# Substitutions in a minibinder against a Lactobacillaceae phosphatase

A lysine stands out midway along a strand of the target, a protein-tyrosine-phosphatase from Lactobacillaceae. Its side chain offers both a greasy stem and a charged tip to a partner, here a 94-residue minibinder. Every structure and every judgment of binding below came from computation, with no experimental measurement.

Target sequence: MVDCKINPNAVRTKKISFLERNAQIIAEPQRLYKLVEDGGLAQVTATSLVGTFGDQVQRTAKEFVKCGLVQVVASDAHTLKNRGFAMTKAYEVLNEMNSKYPERFATNARDLLNGEQIDTGEIVMPRKQRKH

Starting binder: SLEAFERALREVVPEVIDLGLNIELILPDPKDPSRKVRVNVSRKPVVDKNGKPMLEVTLTSGDLTKIVTATKKELLAASDKIADSFAARVEAAQ

That lysine was target Lys14. In the starting model, the binder's first strand paired with the target strand from Thr13 to Ser17, while its first helix formed salt bridges to target Arg12, Lys14 and Arg31. Each round altered the running best, initially this design, and was compared with it.

## Round 1: A4N+N22V

Binder Ala4, in the first helix, had no steady target contact. Binder Asn22, in the first strand, paired backbones with target Ser17 and touched Phe18. The variant was superior by the score and became the running best. Asn4 remained uninvolved, while Val22 kept the pairing and added a backbone hydrogen bond to target Ser17. Valine's preference for strands may have helped, though this round could not separate the substitutions.

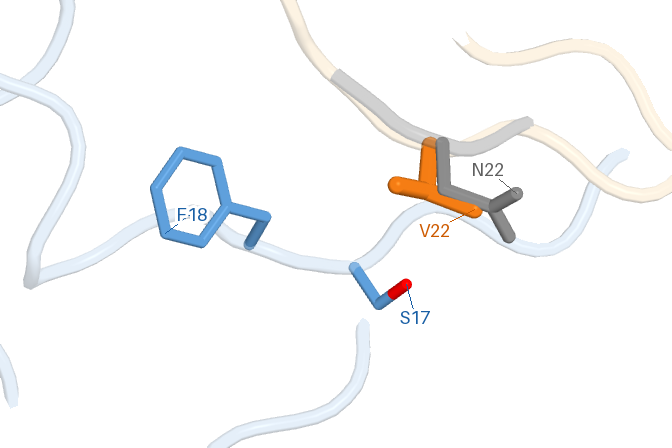
N22V beside target Ser17 and Phe18, with the old side chain gray, the new one orange and target residues blue. Throughout, dashed lines are the polar contacts of just the one model drawn; some don't hold up in repeat predictions, and the text doesn't count them.

## Round 2: K36V

Binder Lys36, in the second strand, only grazed target Val11. Its replacement was expected to help and was carried forward. Val36 rested against target Arg12, which also gained packing from binder Pro28 and backbone pairing with binder Ile26, although Val22 lost its extra bond. Removing a positive charge near the arginine plausibly eased its approach.

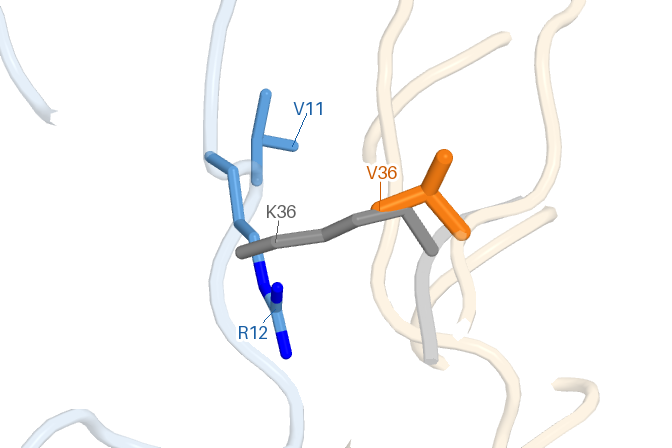
K36V with target Val11 and Arg12.

## Round 3: R7S

Binder Arg7, in the first helix, brushed target Asn9. Serine proved inferior by the score and was dropped. It made no steady contact, but losing so faint a touch hardly explained the result.

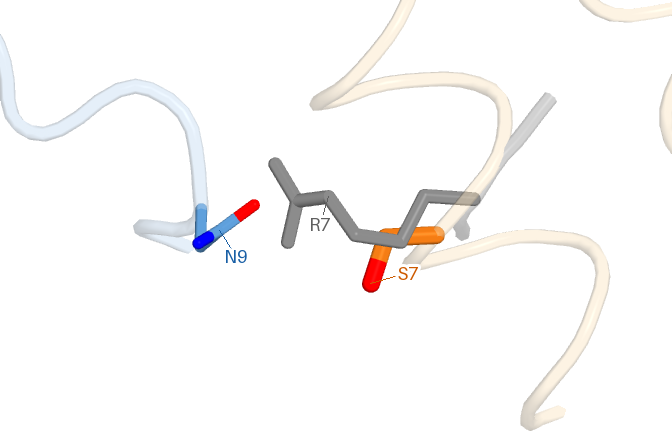
R7S near target Asn9.

## Round 4: L19I+V22I

Binder Leu19 ended the first helix, packing against target Gln24 and Arg31 and hydrogen-bonding through its backbone to target Asn22. Binder Val22 paired with target Ser17. Together the substitutions were expected to hurt badly and were discarded. No reliable binding arrangement emerged. Isoleucine branches close to the backbone and may have suited the helix end poorly, but either change could have been responsible.

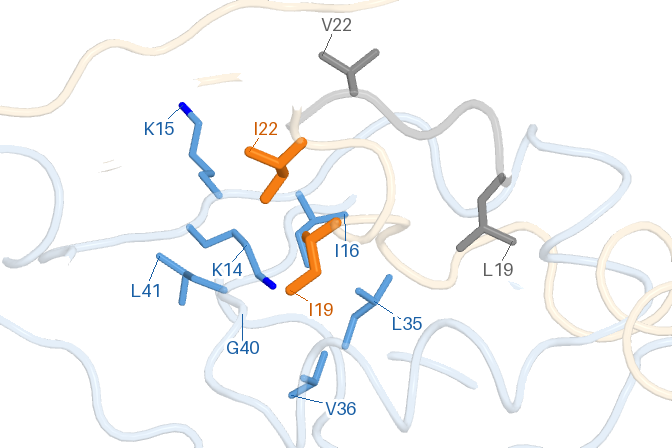
L19I+V22I overlaid on the earlier pose, with target residues including Lys14, Ile16 and Leu35.

## Round 5: I23Y+P28E

In the first strand, binder Ile23 lay against target Lys14 and Ile16, and binder Pro28 against target Ala10 and Arg12. By the score, this pair was far inferior, so the running best stood. Glu28 added backbone bonds to target Asn9 and Ala10, but Tyr23 touched only Ile16, and the binder helix lost its salt bridges to target Lys14 and Arg31. The bulky tyrosine may have displaced the helix, though it was never tested alone.

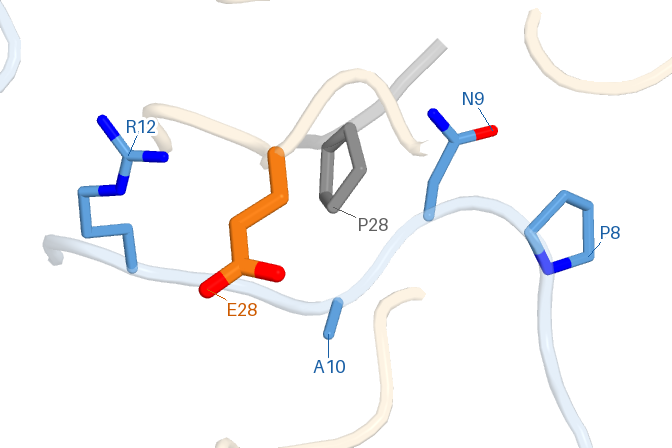
P28E with target Asn9, Ala10 and Arg12.

## Round 6: L21P

Binder Leu21, in the loop between helix and strand, nestled among target Ile16, Leu19 and Ile25. Proline was expected to hurt severely and was rejected. The complex could not be modelled with confidence. Proline's ring probably constrained the turn and reached too little of this hydrophobic patch.

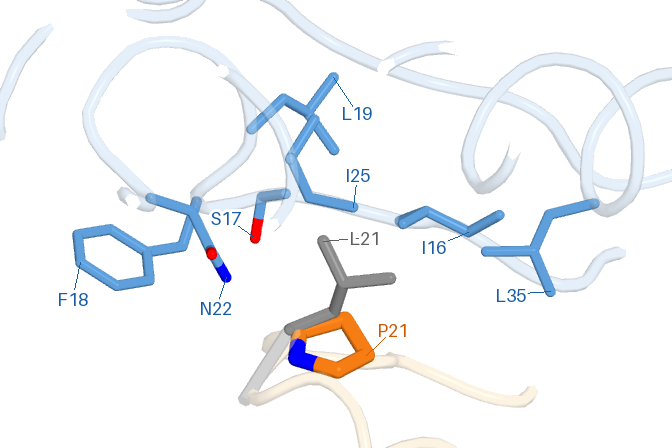
L21P overlaid on the earlier pose, near target Ile16, Leu19 and Ile25.

## Round 7: I26T

Binder Ile26 paired its backbone with target Arg12 and Thr13 and packed against the latter. Threonine came out superior by the score, giving a new running best. It retained the pairing, leaned on target Arg12 and hydrogen-bonded to Thr13, while binder Val12 lost contact with target Lys14. Threonine likely kept a strand-friendly branched shape while offering a hydroxyl to a polar neighbour.

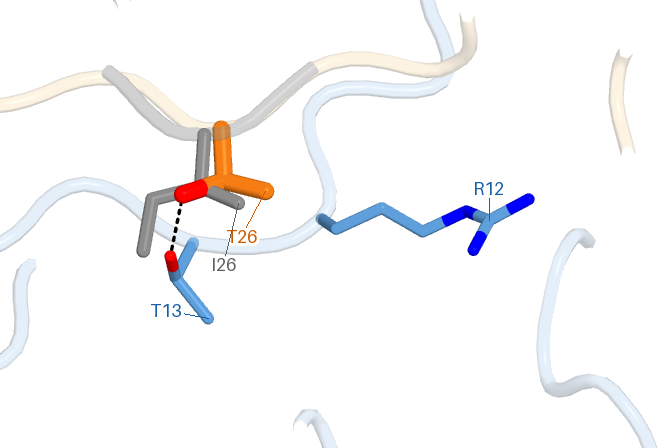
I26T opposite target Arg12 and Thr13.

## Round 8: D18S+L21F

Binder Asp18, in the helix, formed a salt bridge with target Arg31, and binder Leu21 occupied the hydrophobic patch. The combination was far inferior by the score and was set aside. Ser18 made only a hydrogen bond to target Arg31. Phe21 touched more of the target, including Leu32 and Leu35, but binder Glu15 switched from target Lys14 to Arg31, and binder Glu11 came near the like-charged target Asp38. Either the lost charge or the larger ring could have shifted the helix.

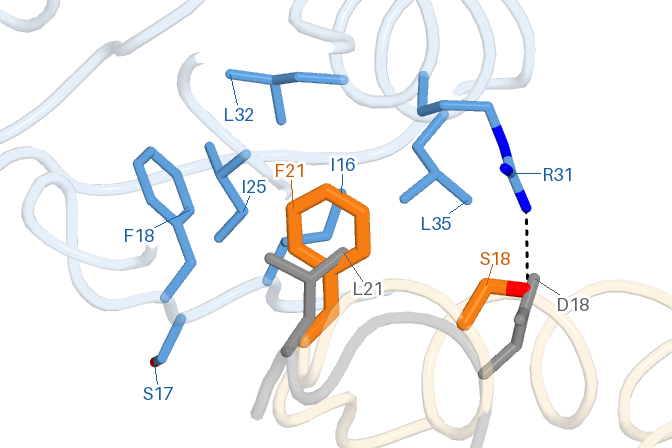
L21F and D18S with target residues including Ile16, Arg31 and Leu35.

## Round 9: V22N

Binder Val22, paired with target Ser17, reverted to asparagine. This was expected to hurt greatly, so valine stayed. Asparagine kept the pairing, added a hydrogen bond to target Ser17 and touched Phe18, so contacts did not explain the loss. Its weaker strand preference might, which suggested that valine had contributed in round 1.

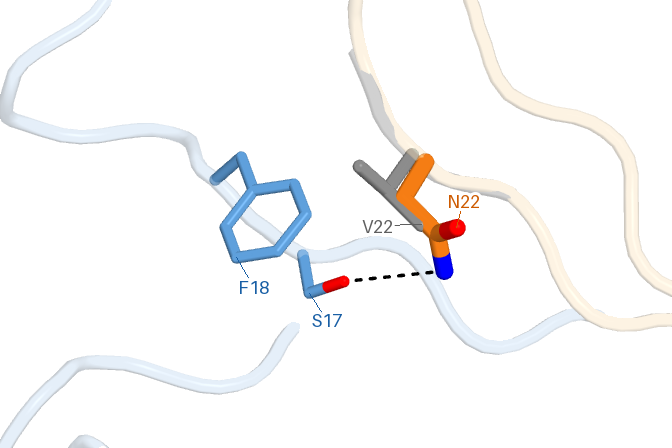
V22N beside target Ser17 and Phe18.

## Round 10: L21I

Binder Leu21 still touched target Ile16, Leu19 and Ile25. Its isomer was expected to help and entered the running best. Ile21 exchanged target Leu19 for Leu35, and binder Val12 regained target Lys14, while binder Pro28 left target Ala10. A different branching pattern apparently fitted the patch better without adding bulk.

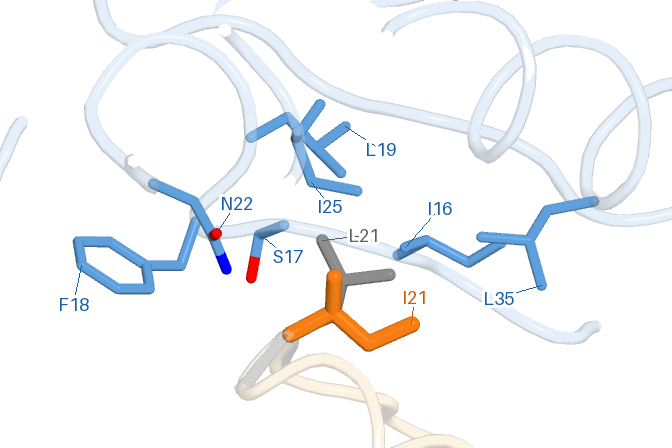
L21I among target Ile16, Leu19, Ile25 and Leu35.

## Round 11: G20R

Binder Gly20, in the loop, made a backbone hydrogen bond to target Asn22. Arginine was far inferior by the score and was not kept. The prediction yielded no dependable complex. Glycine can adopt backbone angles that strain other residues, and this turn may have required them.

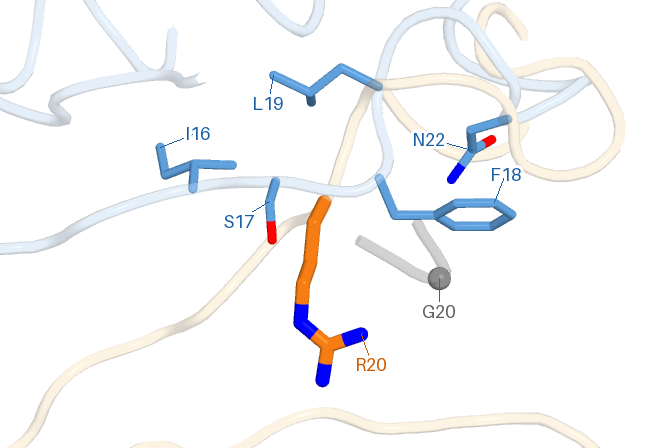
G20R overlaid on the earlier pose, near target Phe18, Leu19 and Asn22.

## Round 12: G20T

The same binder glycine, bonded to target Asn22, became threonine. This too was expected to hurt heavily, and glycine remained. Again the binder could not be placed reliably. Since a small neutral side chain fared like a long charged one, backbone geometry or tight space seemed likelier than charge as the cause.

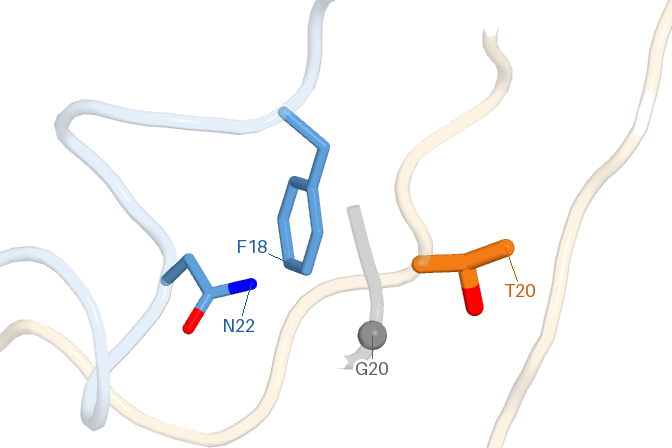
G20T overlaid on the earlier pose, with target Phe18 and Asn22.

## Round 13: I21A+L25I

Binder Ile21 packed against target Ile16, Ile25 and Leu35, and binder Leu25, in the first strand, against target Lys14. The score rated the variant far inferior, and it was abandoned. Ala21 merely skimmed the surface, and binder Gly20 lost its hydrogen bond. Binder Ile25 kept target Lys14 and added Val11. An underfilled patch was the likelier cause, although neither substitution was isolated.

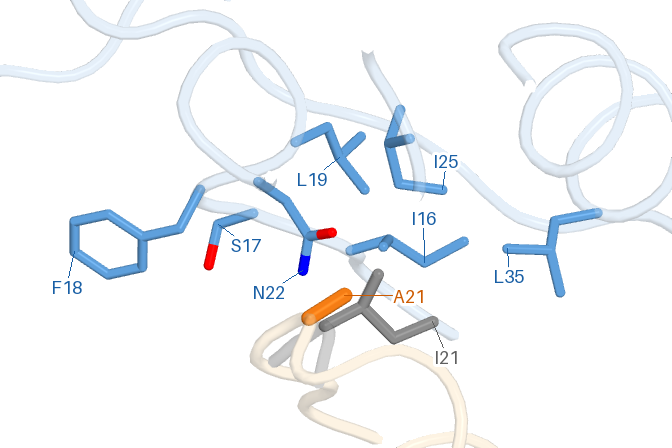
I21A with target residues including Ile16, Ile25 and Leu35.

## Round 14: V36E

Binder Val36 rested on target Arg12. Glutamate was about level by the score, so valine was retained. Glu36 formed a salt bridge with that arginine, perhaps gaining no more than it paid to shed water. Escaping lysine's positive charge seemed to matter more than the choice of replacement.

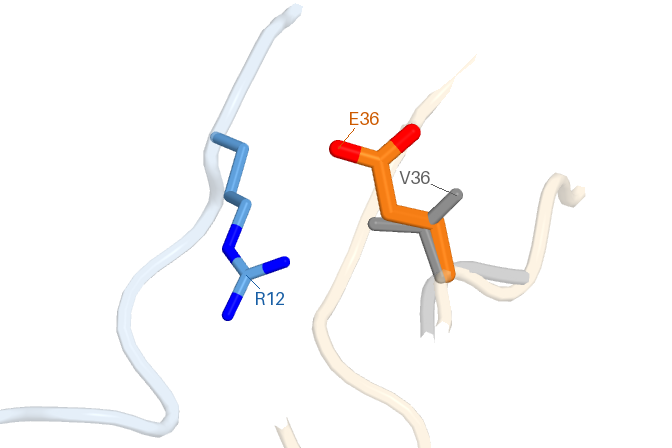
V36E facing target Arg12.

## Round 15: P28I

Binder Pro28 also lay against target Arg12. Isoleucine was expected to make little difference and was not adopted. Ile28 kept that contact and paired backbones with target Ala10, but binder Thr26 and Val36 stopped packing on the arginine. Gains and losses may have cancelled.

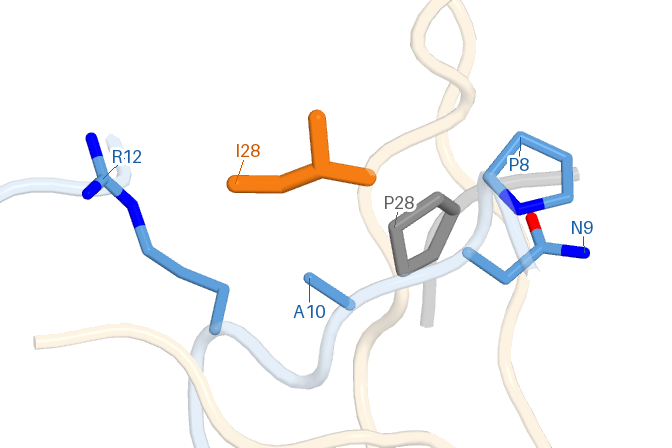
P28I with target Asn9, Ala10 and Arg12.

## Round 16: L19R

Binder Leu19 packed against target Arg31 and bonded through its backbone to target Asn22. With arginine there, the design was far inferior by the score, and leucine stayed. No trustworthy complex was predicted. Repulsion from target Arg31 was plausible, as was the loss of leucine's particular fit.

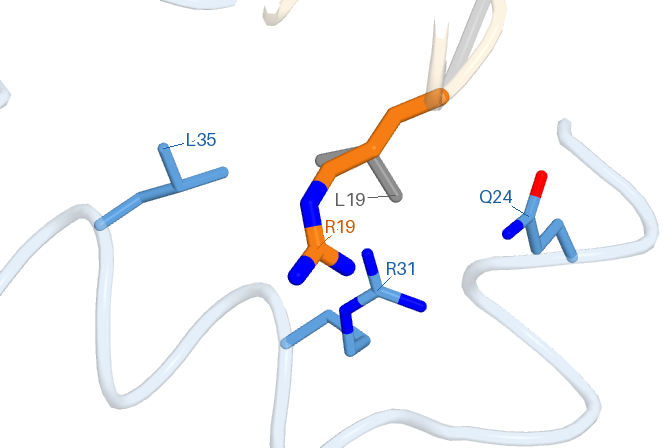
L19R overlaid on the earlier pose, with target Gln24, Arg31 and Leu35.

## The final design

The overall best, from round 10, carried A4N+L21I+N22V+I26T+K36V. It was far superior to the start by the score, with a confidently predicted interface.

Final binder: SLENFERALREVVPEVIDLGIVIELTLPDPKDPSRVVRVNVSRKPVVDKNGKPMLEVTLTSGDLTKIVTATKKELLAASDKIADSFAARVEAAQ

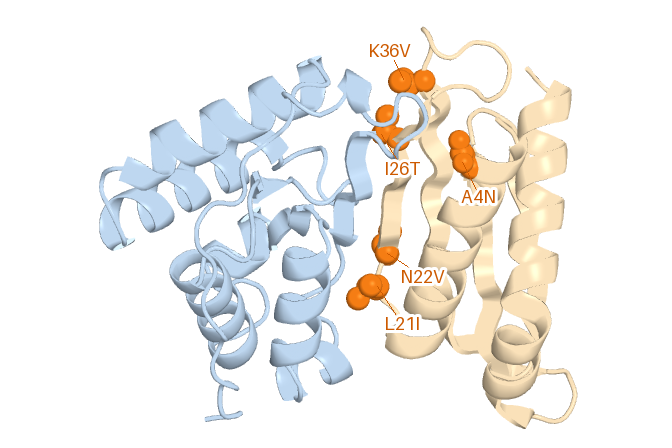
The final complex, with the target pale blue, the binder pale orange and side chains that differ from the start as orange spheres.

## What this target wants

The predictions favored a binder strand paired along target Arg12 to Ser17, with valine at binder position 22 and threonine at 26, beside target Thr13. Target Lys14 was cradled by binder Val12, Ile23 and Leu25, while acidic binder residues 15, 18 and 24 met target Lys14, Arg31 and Lys15, respectively.

At the turn, they favored binder Leu19, Gly20 and a medium aliphatic residue at 21, preferably isoleucine, against target Ile16, Ile25 and Leu35. Near target Arg12 there was more freedom: binder position 36 accepted valine or glutamate, and 28 proline or isoleucine.

The predictions argued against replacing binder Gly20, and against serine at 7, proline at 21, asparagine at 22, or positive charge at 19 or 36. Aromatics at 21 or 23 and alanine at 21 also looked risky, though they were tested only in pairs. Extra contacts alone did not promise better predicted binding.